The binder covers a patch of helices, loops and strand residues on its target, a DUF211 domain-containing protein from unclassified Candidatus Bathyarchaeota. The binder is a nanobody (VHH), and residues are numbered sequentially along each chain, without an antibody scheme. All the complexes here are computer models, and the outcomes drawn from them are predictions rather than measurements.

Target sequence: MVKKGIRHIVLDVLKPHQPGLPEFAEYICELKEVNRADVSLIEMDERTDSLKVVIDGNSVNFENLKEHISKIGAVIHSVDQVIVEEYPSRQQ

Starting nanobody: QVQLQESGGGLVQAGGSLRLSCAASGSSISSLSAGWYRQAPGKQREFVAISVGEVALYAGSVKGRFTISRDNAKNTVYLQMNSLEPEDTAVYYCNVGNPFTGYWGQGTQVTVSA

The two are predicted to dock like this:
Amino acid sequence: MVKKGIRHIVLDVLKPHQPGLPEFAEYICELKEVNRADVSLIEMDERTDSLKVVIDGNSVNFENLKEHISKIGAVIHSVDQVIVEEYPSRQQ
Amino acid sequence: QVQLQESGGGLVQAGGSLRLSCAASGSSISSLSAGWYRQAPGKQREFVAISVGEVALYAGSVKGRFTISRDNAKNTVYLQMNSLEPEDTAVYYCNVGNPFTGYWGQGTQVTVSA
């Protein structure tokens, strides 16, 4: 049986202005299932940043990610792309 | 409901150190993010440090000089400030929980003289 898991997910994220993008990207990468976080500022209003967040990882847990970023005030506005990948099982 | 009280501010010479405390009451903050922000006169409030679980994040201007820590038994968050500079002069605020909807303290003044 092959394993299936999210390898790539693109999010539209709304967050407070601070902490800034560098700290936010580092914080996302604290999740063990996340290998890479690409964070881009799309729009900034008086109170919030709107971000495109591209995450690559191994079997990314969406609810865990959502909870993780909510701890610093970030909310997911939309999920814009998801790539799920099947892995060959290491069963031989 | 959480209430926050900052303390430990004061006047210090450049190069000196201060330790700020943020004592929480009402409920435990051990599962919440906790952070420090500061506001100089005529400026917007700016990020200093945040503690989320075992992770600590710092603004670039304070990295290496300031350390955030917690004592969950005392329901308290600390900011150790070393190698203070006059530009660190500000009112320092504690924030617990979500920066949008979380709890804020009343602030403690830090003044760094040349």

At the outset, the nanobody's CDR2 (Ile50, Val52, Val55, Leu57) rests against the target's helical residues Glu23, Tyr27, Glu30, Lys71 and Ile72. Ser33 in CDR1 also reaches target Lys71, while framework Phe47 meets target Gln18, Pro19 and Glu23. CDR3 (Asn98, Pro99, Phe100) lies on target Pro16, Thr48 and Gly73. Each round makes swaps in the incumbent, the best nanobody so far.

Round 1. What happens with Ser33Pro in CDR1 and Val52Ile in CDR2?

Result: The variant scores above the starting design and becomes the incumbent. Ser33 donates or accepts a hydrogen bond at the backbone of target Lys71, whereas Pro33 packs against that residue. Ile52 keeps valine's contacts with target Tyr27 and Lys71 and, being a carbon larger, also reaches Ile72. Binder Pro99 loses its contact with target Pro16. Fuller nonpolar packing may explain the gain, though neither swap is tested alone.

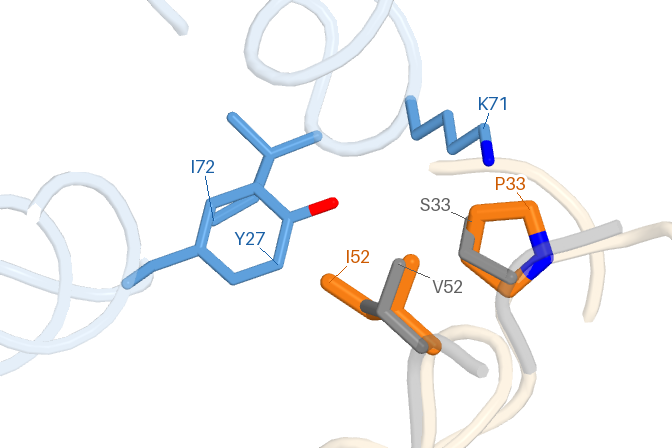
Val52Ile and Ser33Pro, with old side chains in gray, new ones in orange, and target Tyr27, Lys71 and Ile72 in blue. Dashes in these pictures mark polar contacts in a single prediction; a bond that most other predictions lack is treated as absent in the text.

Round 2. How does Thr101Asp in CDR3 fare?

Result: It scores about level with the incumbent and is not kept. Neither side chain makes lasting contact with the target, so the added charge probably has little to act on.

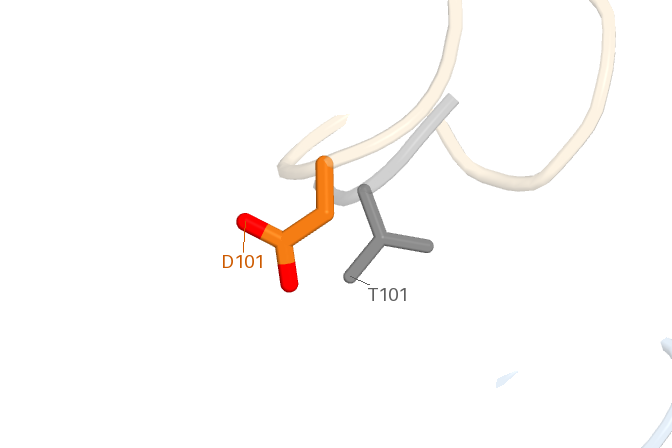
Thr101Asp, with no target residue near enough to draw.

Round 3. What comes of Ile52Ala, Val55Ser and Ala56Thr, all in CDR2?

Result: This design scores below the incumbent, which stays. Ala52 retains target Lys71 but gives up Tyr27 and Ile72. Ser55 trades valine's packing against target Tyr27 and Glu30 for a hydrogen bond to Glu30, which Thr56 just grazes. Binder Phe47 also loses its backbone hydrogen bond to target Gln18, although Pro99 regains target Pro16. The new contacts seem poor compensation for uncovering the tyrosine ring.

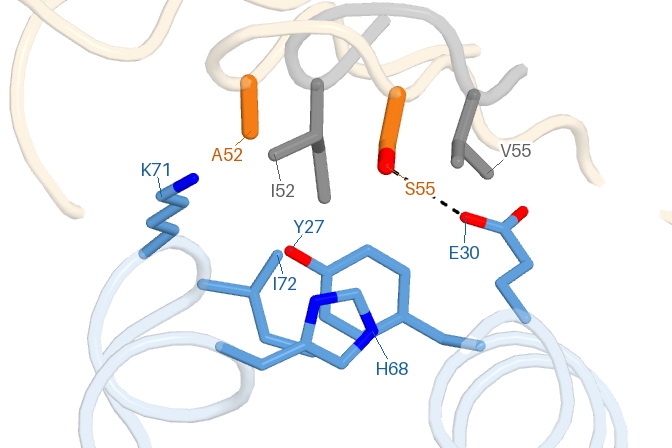
Ile52Ala and Val55Ser beside target Tyr27, Glu30, Lys71 and Ile72.

Round 4. Where do Pro33Val in CDR1 and Val55Ala in CDR2 leave the design?

Result: It scores far below the incumbent and is dropped. In the incumbent, Pro33 leans on target Lys71, and Val55 on target Tyr27 and Glu30. The variant cannot be placed reliably on the target, so its contacts are unknown. Losing proline's rigidity or shortening residue 55 could each be responsible.

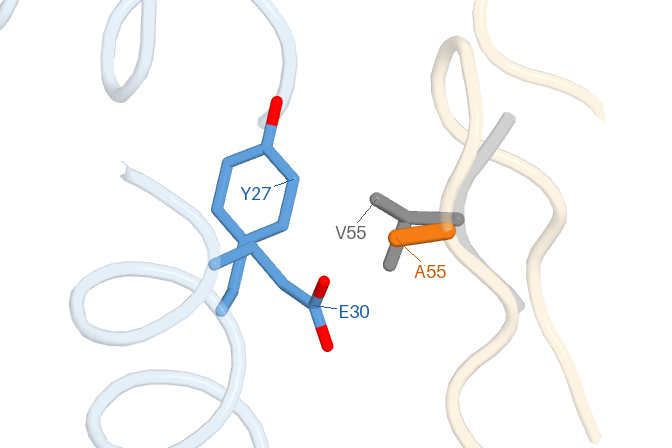
Val55Ala overlaid on the earlier design's pose, near target Tyr27 and Glu30.

Round 5. What about Ile52Met and Leu57Phe in CDR2, with Gly97Phe in CDR3?

Result: Together they score far below the incumbent, and none is kept. No trustworthy arrangement of the complex emerges. The swaps replace Ile52, seated against target Tyr27, Lys71 and Ile72, and Leu57, against Glu23 and Tyr27, whereas Gly97 only brushes target Lys71. A longer chain and a bulky ring may fit poorly around the tyrosine.

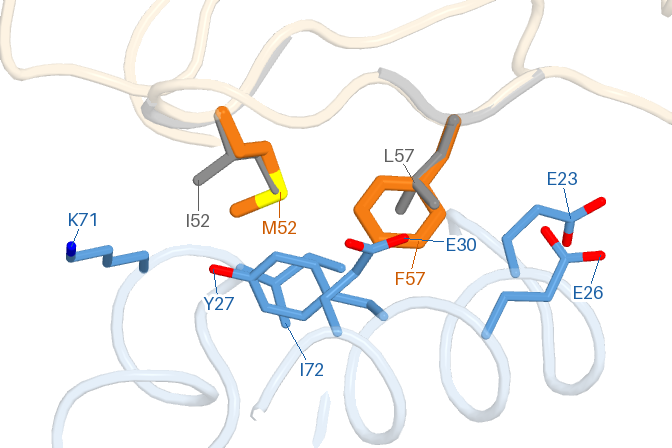
Ile52Met and Leu57Phe on the earlier design's pose, with target Glu23, Tyr27, Lys71 and Ile72.

Round 6. What does Phe100Asn in CDR3 do?

Result: Scoring far above the incumbent, this variant takes its place. Phe100 simply packs against target Pro16 and Arg47. Asn100 packs against Arg47 and adds hydrogen bonding that involves both its own backbone and the arginine's, while binder Pro99 returns to target Pro16. This lone swap earns the credit, probably because a small amide suits the polar backbone of the target loop better than an aromatic ring does.

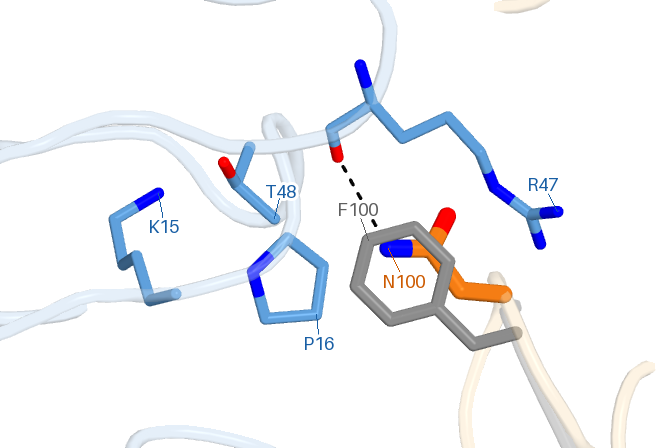
Phe100Asn among target Lys15, Pro16, Arg47 and Thr48.

Round 7. How do Pro33Glu in CDR1 and Asn100Leu in CDR3 compare?

Result: The pair scores far below the incumbent and is discarded. Glu33 merely skims target Lys71 and Ile72, where proline packs against the lysine. Leu100 touches target Pro16 but lacks asparagine's hydrogen bonding to Arg47, and binder Pro99 slips off Pro16. Both sites lose contacts, so either may carry the cost.

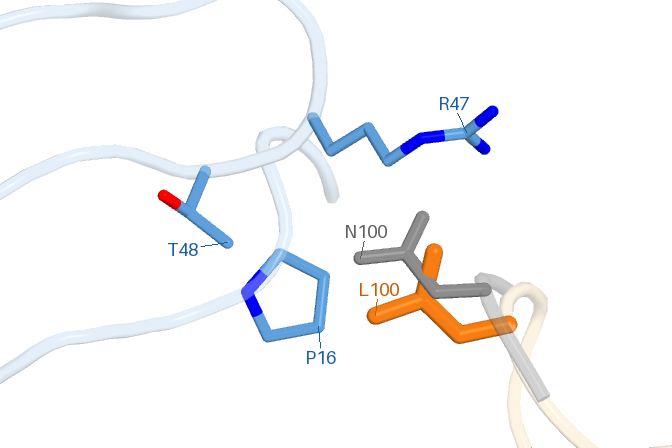
Asn100Leu with target Pro16, Arg47 and Thr48.

Round 8. What follows from Leu57Ile in CDR2, plus Asn98Asp and Asn100Phe in CDR3?

Result: The incumbent holds, as the variant scores far below it. In the incumbent, Leu57 lies on target Glu23, Glu26 and Tyr27, and Asn98 lightly touches target Pro16 and Gly73. The new complex is too uncertain to read. Undoing round 6, and with it the bonding to target Arg47, is the natural suspect, though the other swaps may contribute.

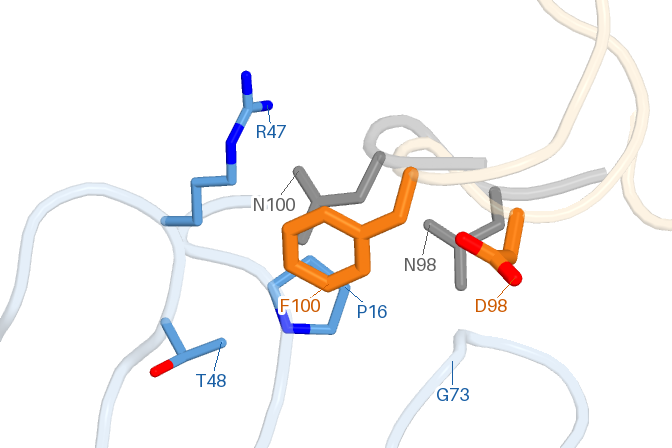
Asn100Phe and Asn98Asp near target Pro16, Arg47, Thr48 and Gly73.

Round 9. How does the design respond to Pro33Arg in CDR1, with Tyr58Ala and Ala59Pro in CDR2?

Result: It scores far below the incumbent, so the swaps are set aside. Pro33 packs against target Lys71, while Tyr58 and Ala59 only graze target Glu23. With no dependable model of the variant, explanations are guesses: arginine might repel the lysine, or the CDR2 swaps might disturb the nanobody's own shape.

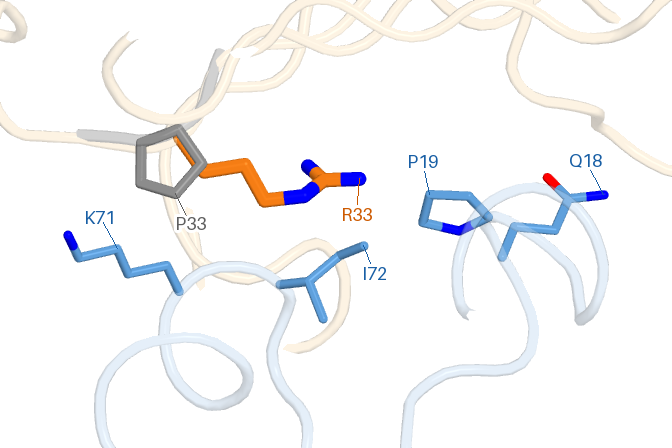
Pro33Arg placed on the earlier design's pose, with target Gln18, Pro19, Lys71 and Ile72.

Round 10. What is the effect of Leu57Ile and Tyr58Phe in CDR2, with Gly97Asp in CDR3?

Result: The variant scores roughly even with the incumbent, which remains. Ile57 covers target Glu23, Glu26 and Tyr27 just as leucine does, and Phe58 keeps a faint touch on Glu23. Asp97 loses glycine's marginal contact with target Lys71. The conservative swaps appear to preserve the fit, making Leu57Ile an unlikely culprit in round 8.

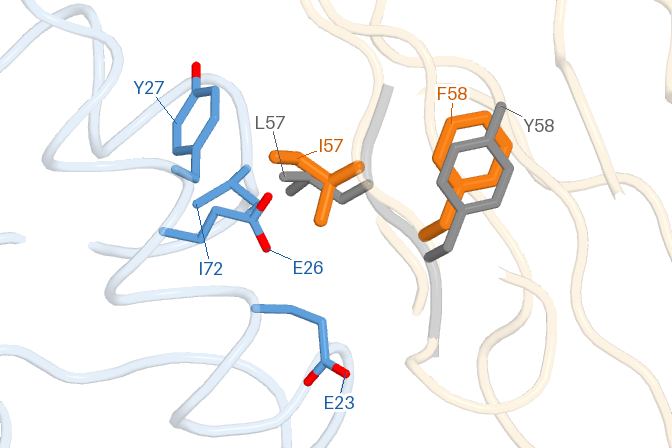
Leu57Ile and Tyr58Phe beside target Glu23, Glu26, Tyr27 and Ile72.

Round 11. What if Tyr58Phe in CDR2 is paired with Gly97Phe in CDR3?

Result: The two designs score about alike, and the incumbent stays. Residues 58 and 97 still only brush target Glu23 and Lys71 respectively, although binder Asn98 settles against target Pro16 and Gly73. Both swaps seem peripheral, which points to the CDR2 swaps as the likelier trouble in round 5.

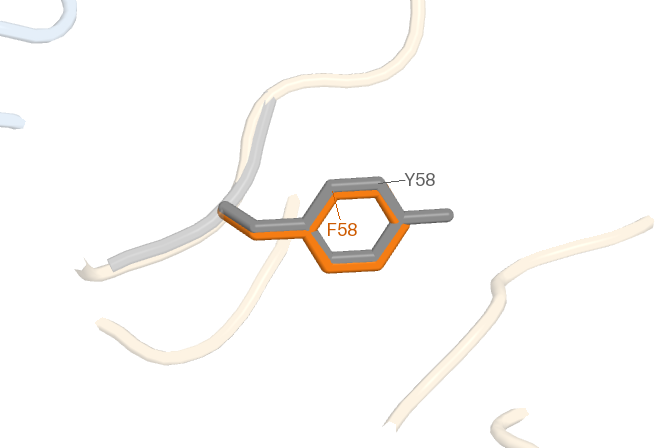
Tyr58Phe, with no target residue within drawing range.

Round 12. How do Pro33Glu in CDR1 and Ile52Met in CDR2 perform together?

Result: They score far below the incumbent and are not carried forward. The variant has no reliable position on the target. Pro33 and Ile52 both rest on target Lys71, with Ile52 also spanning Tyr27 and Ile72. Longer, more flexible side chains may fail to reproduce that compact fit.

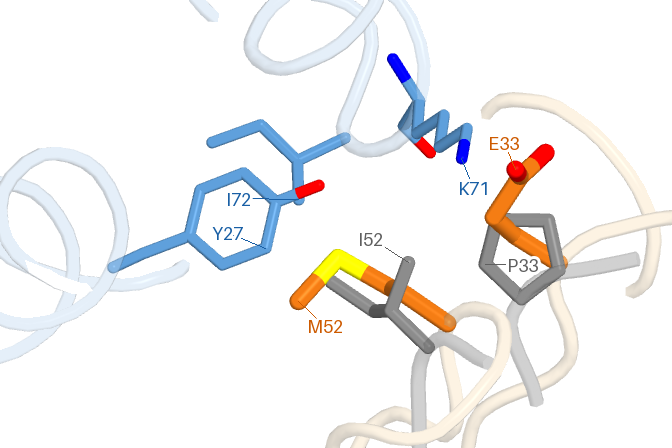
Ile52Met and Pro33Glu with target Tyr27, Lys71 and Ile72.

Round 13. What happens with Ala56Leu in CDR2, plus Gly97Arg and Thr101Asp in CDR3?

Result: The combination scores above the incumbent and replaces it. Residue 56 has no persistent target contact before or after, Arg97 grazes target Lys71 as glycine does, and Asp101 loses threonine's faint touch on target Arg47. Binder Asn98 now packs against target Gly73. These contacts do little to explain the gain, and no single swap can claim it. Thr101Asp alone makes no clear difference in round 2.

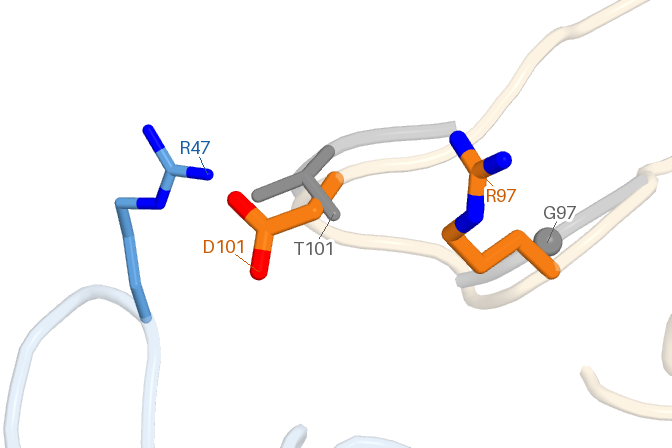
Gly97Arg and Thr101Asp near target Arg47.

Round 14. Where do Ile52Leu in CDR2 and Pro99Asp in CDR3 land?

Result: Their score falls far below the incumbent's, and both are dropped. The model is too uncertain to show what replaces the packing of Ile52 on target Tyr27, Lys71 and Ile72, or of Pro99 on target Pro16. Leucine branches differently, and aspartate exchanges a rigid nonpolar ring for a charge. Either could spoil the fit.

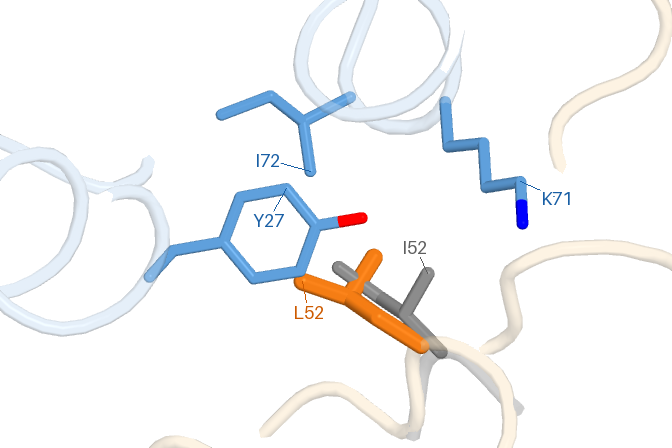
Ile52Leu superimposed on the earlier design's pose, with target Tyr27, Lys71 and Ile72.

Round 15. What comes of Val55Leu in CDR2 and Asn100Leu in CDR3?

Result: The variant scores far below the incumbent, which is retained. Leu55 keeps target Tyr27 but loses Glu30. Leu100 packs against target Pro16 and Thr48 and still bonds to Arg47 through its own backbone, but the bond to the arginine's backbone is gone. Elsewhere, binder Ile52 loses target Ile72, and binder Arg45 loses a backbone hydrogen bond to target Gln18, which binder Tyr37 now touches. The missing amide is a plausible cause, though it is not isolated.

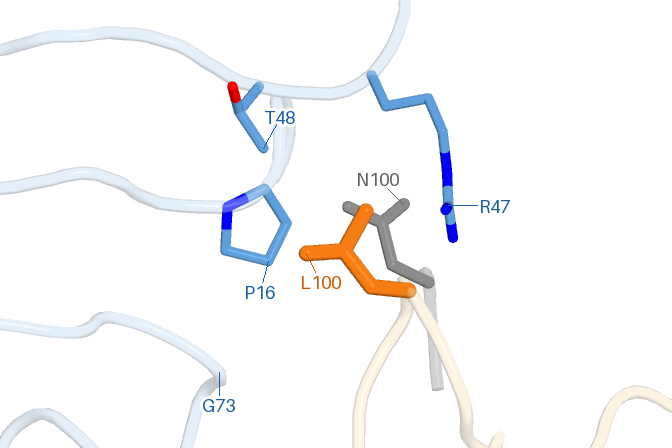
Asn100Leu amid target Pro16, Arg47, Thr48 and Gly73.

Round 16. How does Asn100Asp in CDR3 fare?

Result: This swap scores far below the incumbent and is rejected. Asp100 hardly reaches target Pro16 and Arg47, forfeiting asparagine's packing and hydrogen bonds. Binder Pro33 also loses target Lys71, and Asn98 loses target Gly73. Aspartate has nearly the same shape as asparagine, but its charged side chain cannot donate a hydrogen bond. The site therefore seems to favor a neutral donor, even beside an arginine.

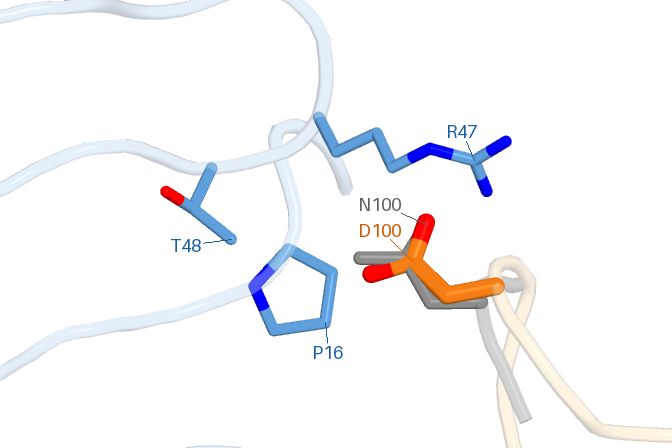
Asn100Asp beside target Pro16, Arg47 and Thr48.

Round 17. What do Pro33Asn in CDR1, Tyr58Asn in CDR2 and Pro99Ser in CDR3 do?

Result: The design scores far below the incumbent and is not kept. No convincing complex is predicted. The swaps remove the prolines resting on target Lys71 and Pro16, along with a tyrosine that skims target Glu23. Lost packing or looser loops may be to blame, but the effects cannot be separated.

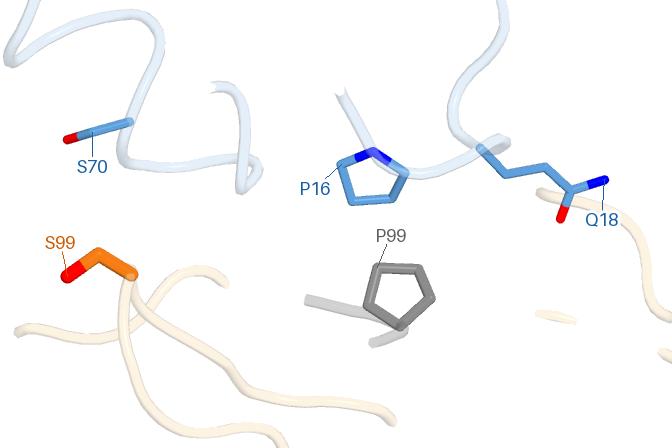
Pro99Ser mapped onto the earlier design's pose, with target Pro16, Gln18 and Ser70.

The best design overall comes from round 13. It carries Ser33Pro, Val52Ile, Ala56Leu, Gly97Arg, Phe100Asn and Thr101Asp, scores far above the start, and has a confidently predicted interface.

Final nanobody: QVQLQESGGGLVQAGGSLRLSCAASGSSISSLPAGWYRQAPGKQREFVAISIGEVLLYAGSVKGRFTISRDNAKNTVYLQMNSLEPEDTAVYYCNVRNPNDGYWGQGTQVTVSA

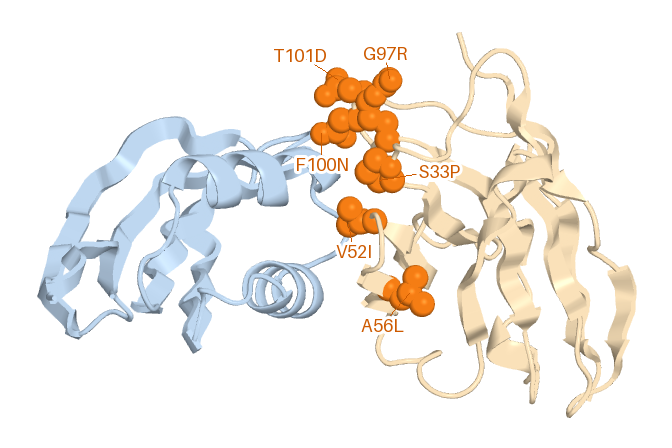
The whole final complex, with the target in pale blue, the binder in pale orange, and side chains that differ from the start as orange spheres.

The predictions most clearly favor asparagine at binder position 100, where a small neutral amide can hydrogen-bond to the backbone of target Arg47. Phenylalanine and aspartate each score far below it, as do both designs carrying leucine.

Against the target's helices, they favor compact nonpolar side chains: Pro33 on Lys71, Ile52 across Tyr27, Lys71 and Ile72, Val55 on Tyr27 and Glu30, and leucine or isoleucine at 57 on Tyr27. Pro99 likewise appears to suit target Pro16. These preferences rest on combined swaps and are less certain. In the framework, Arg45 and Phe47 make backbone hydrogen bonds to target Gln18 and Lys63 forms a salt bridge with target Glu26, although none of these is varied.

Binder positions 56, 97 and 101 appear to leave room for change. The swaps to avoid, on these predictions, are those that remove the amide at 100, replace the prolines at 33 and 99, or alter the size and branching of Ile52 and Val55.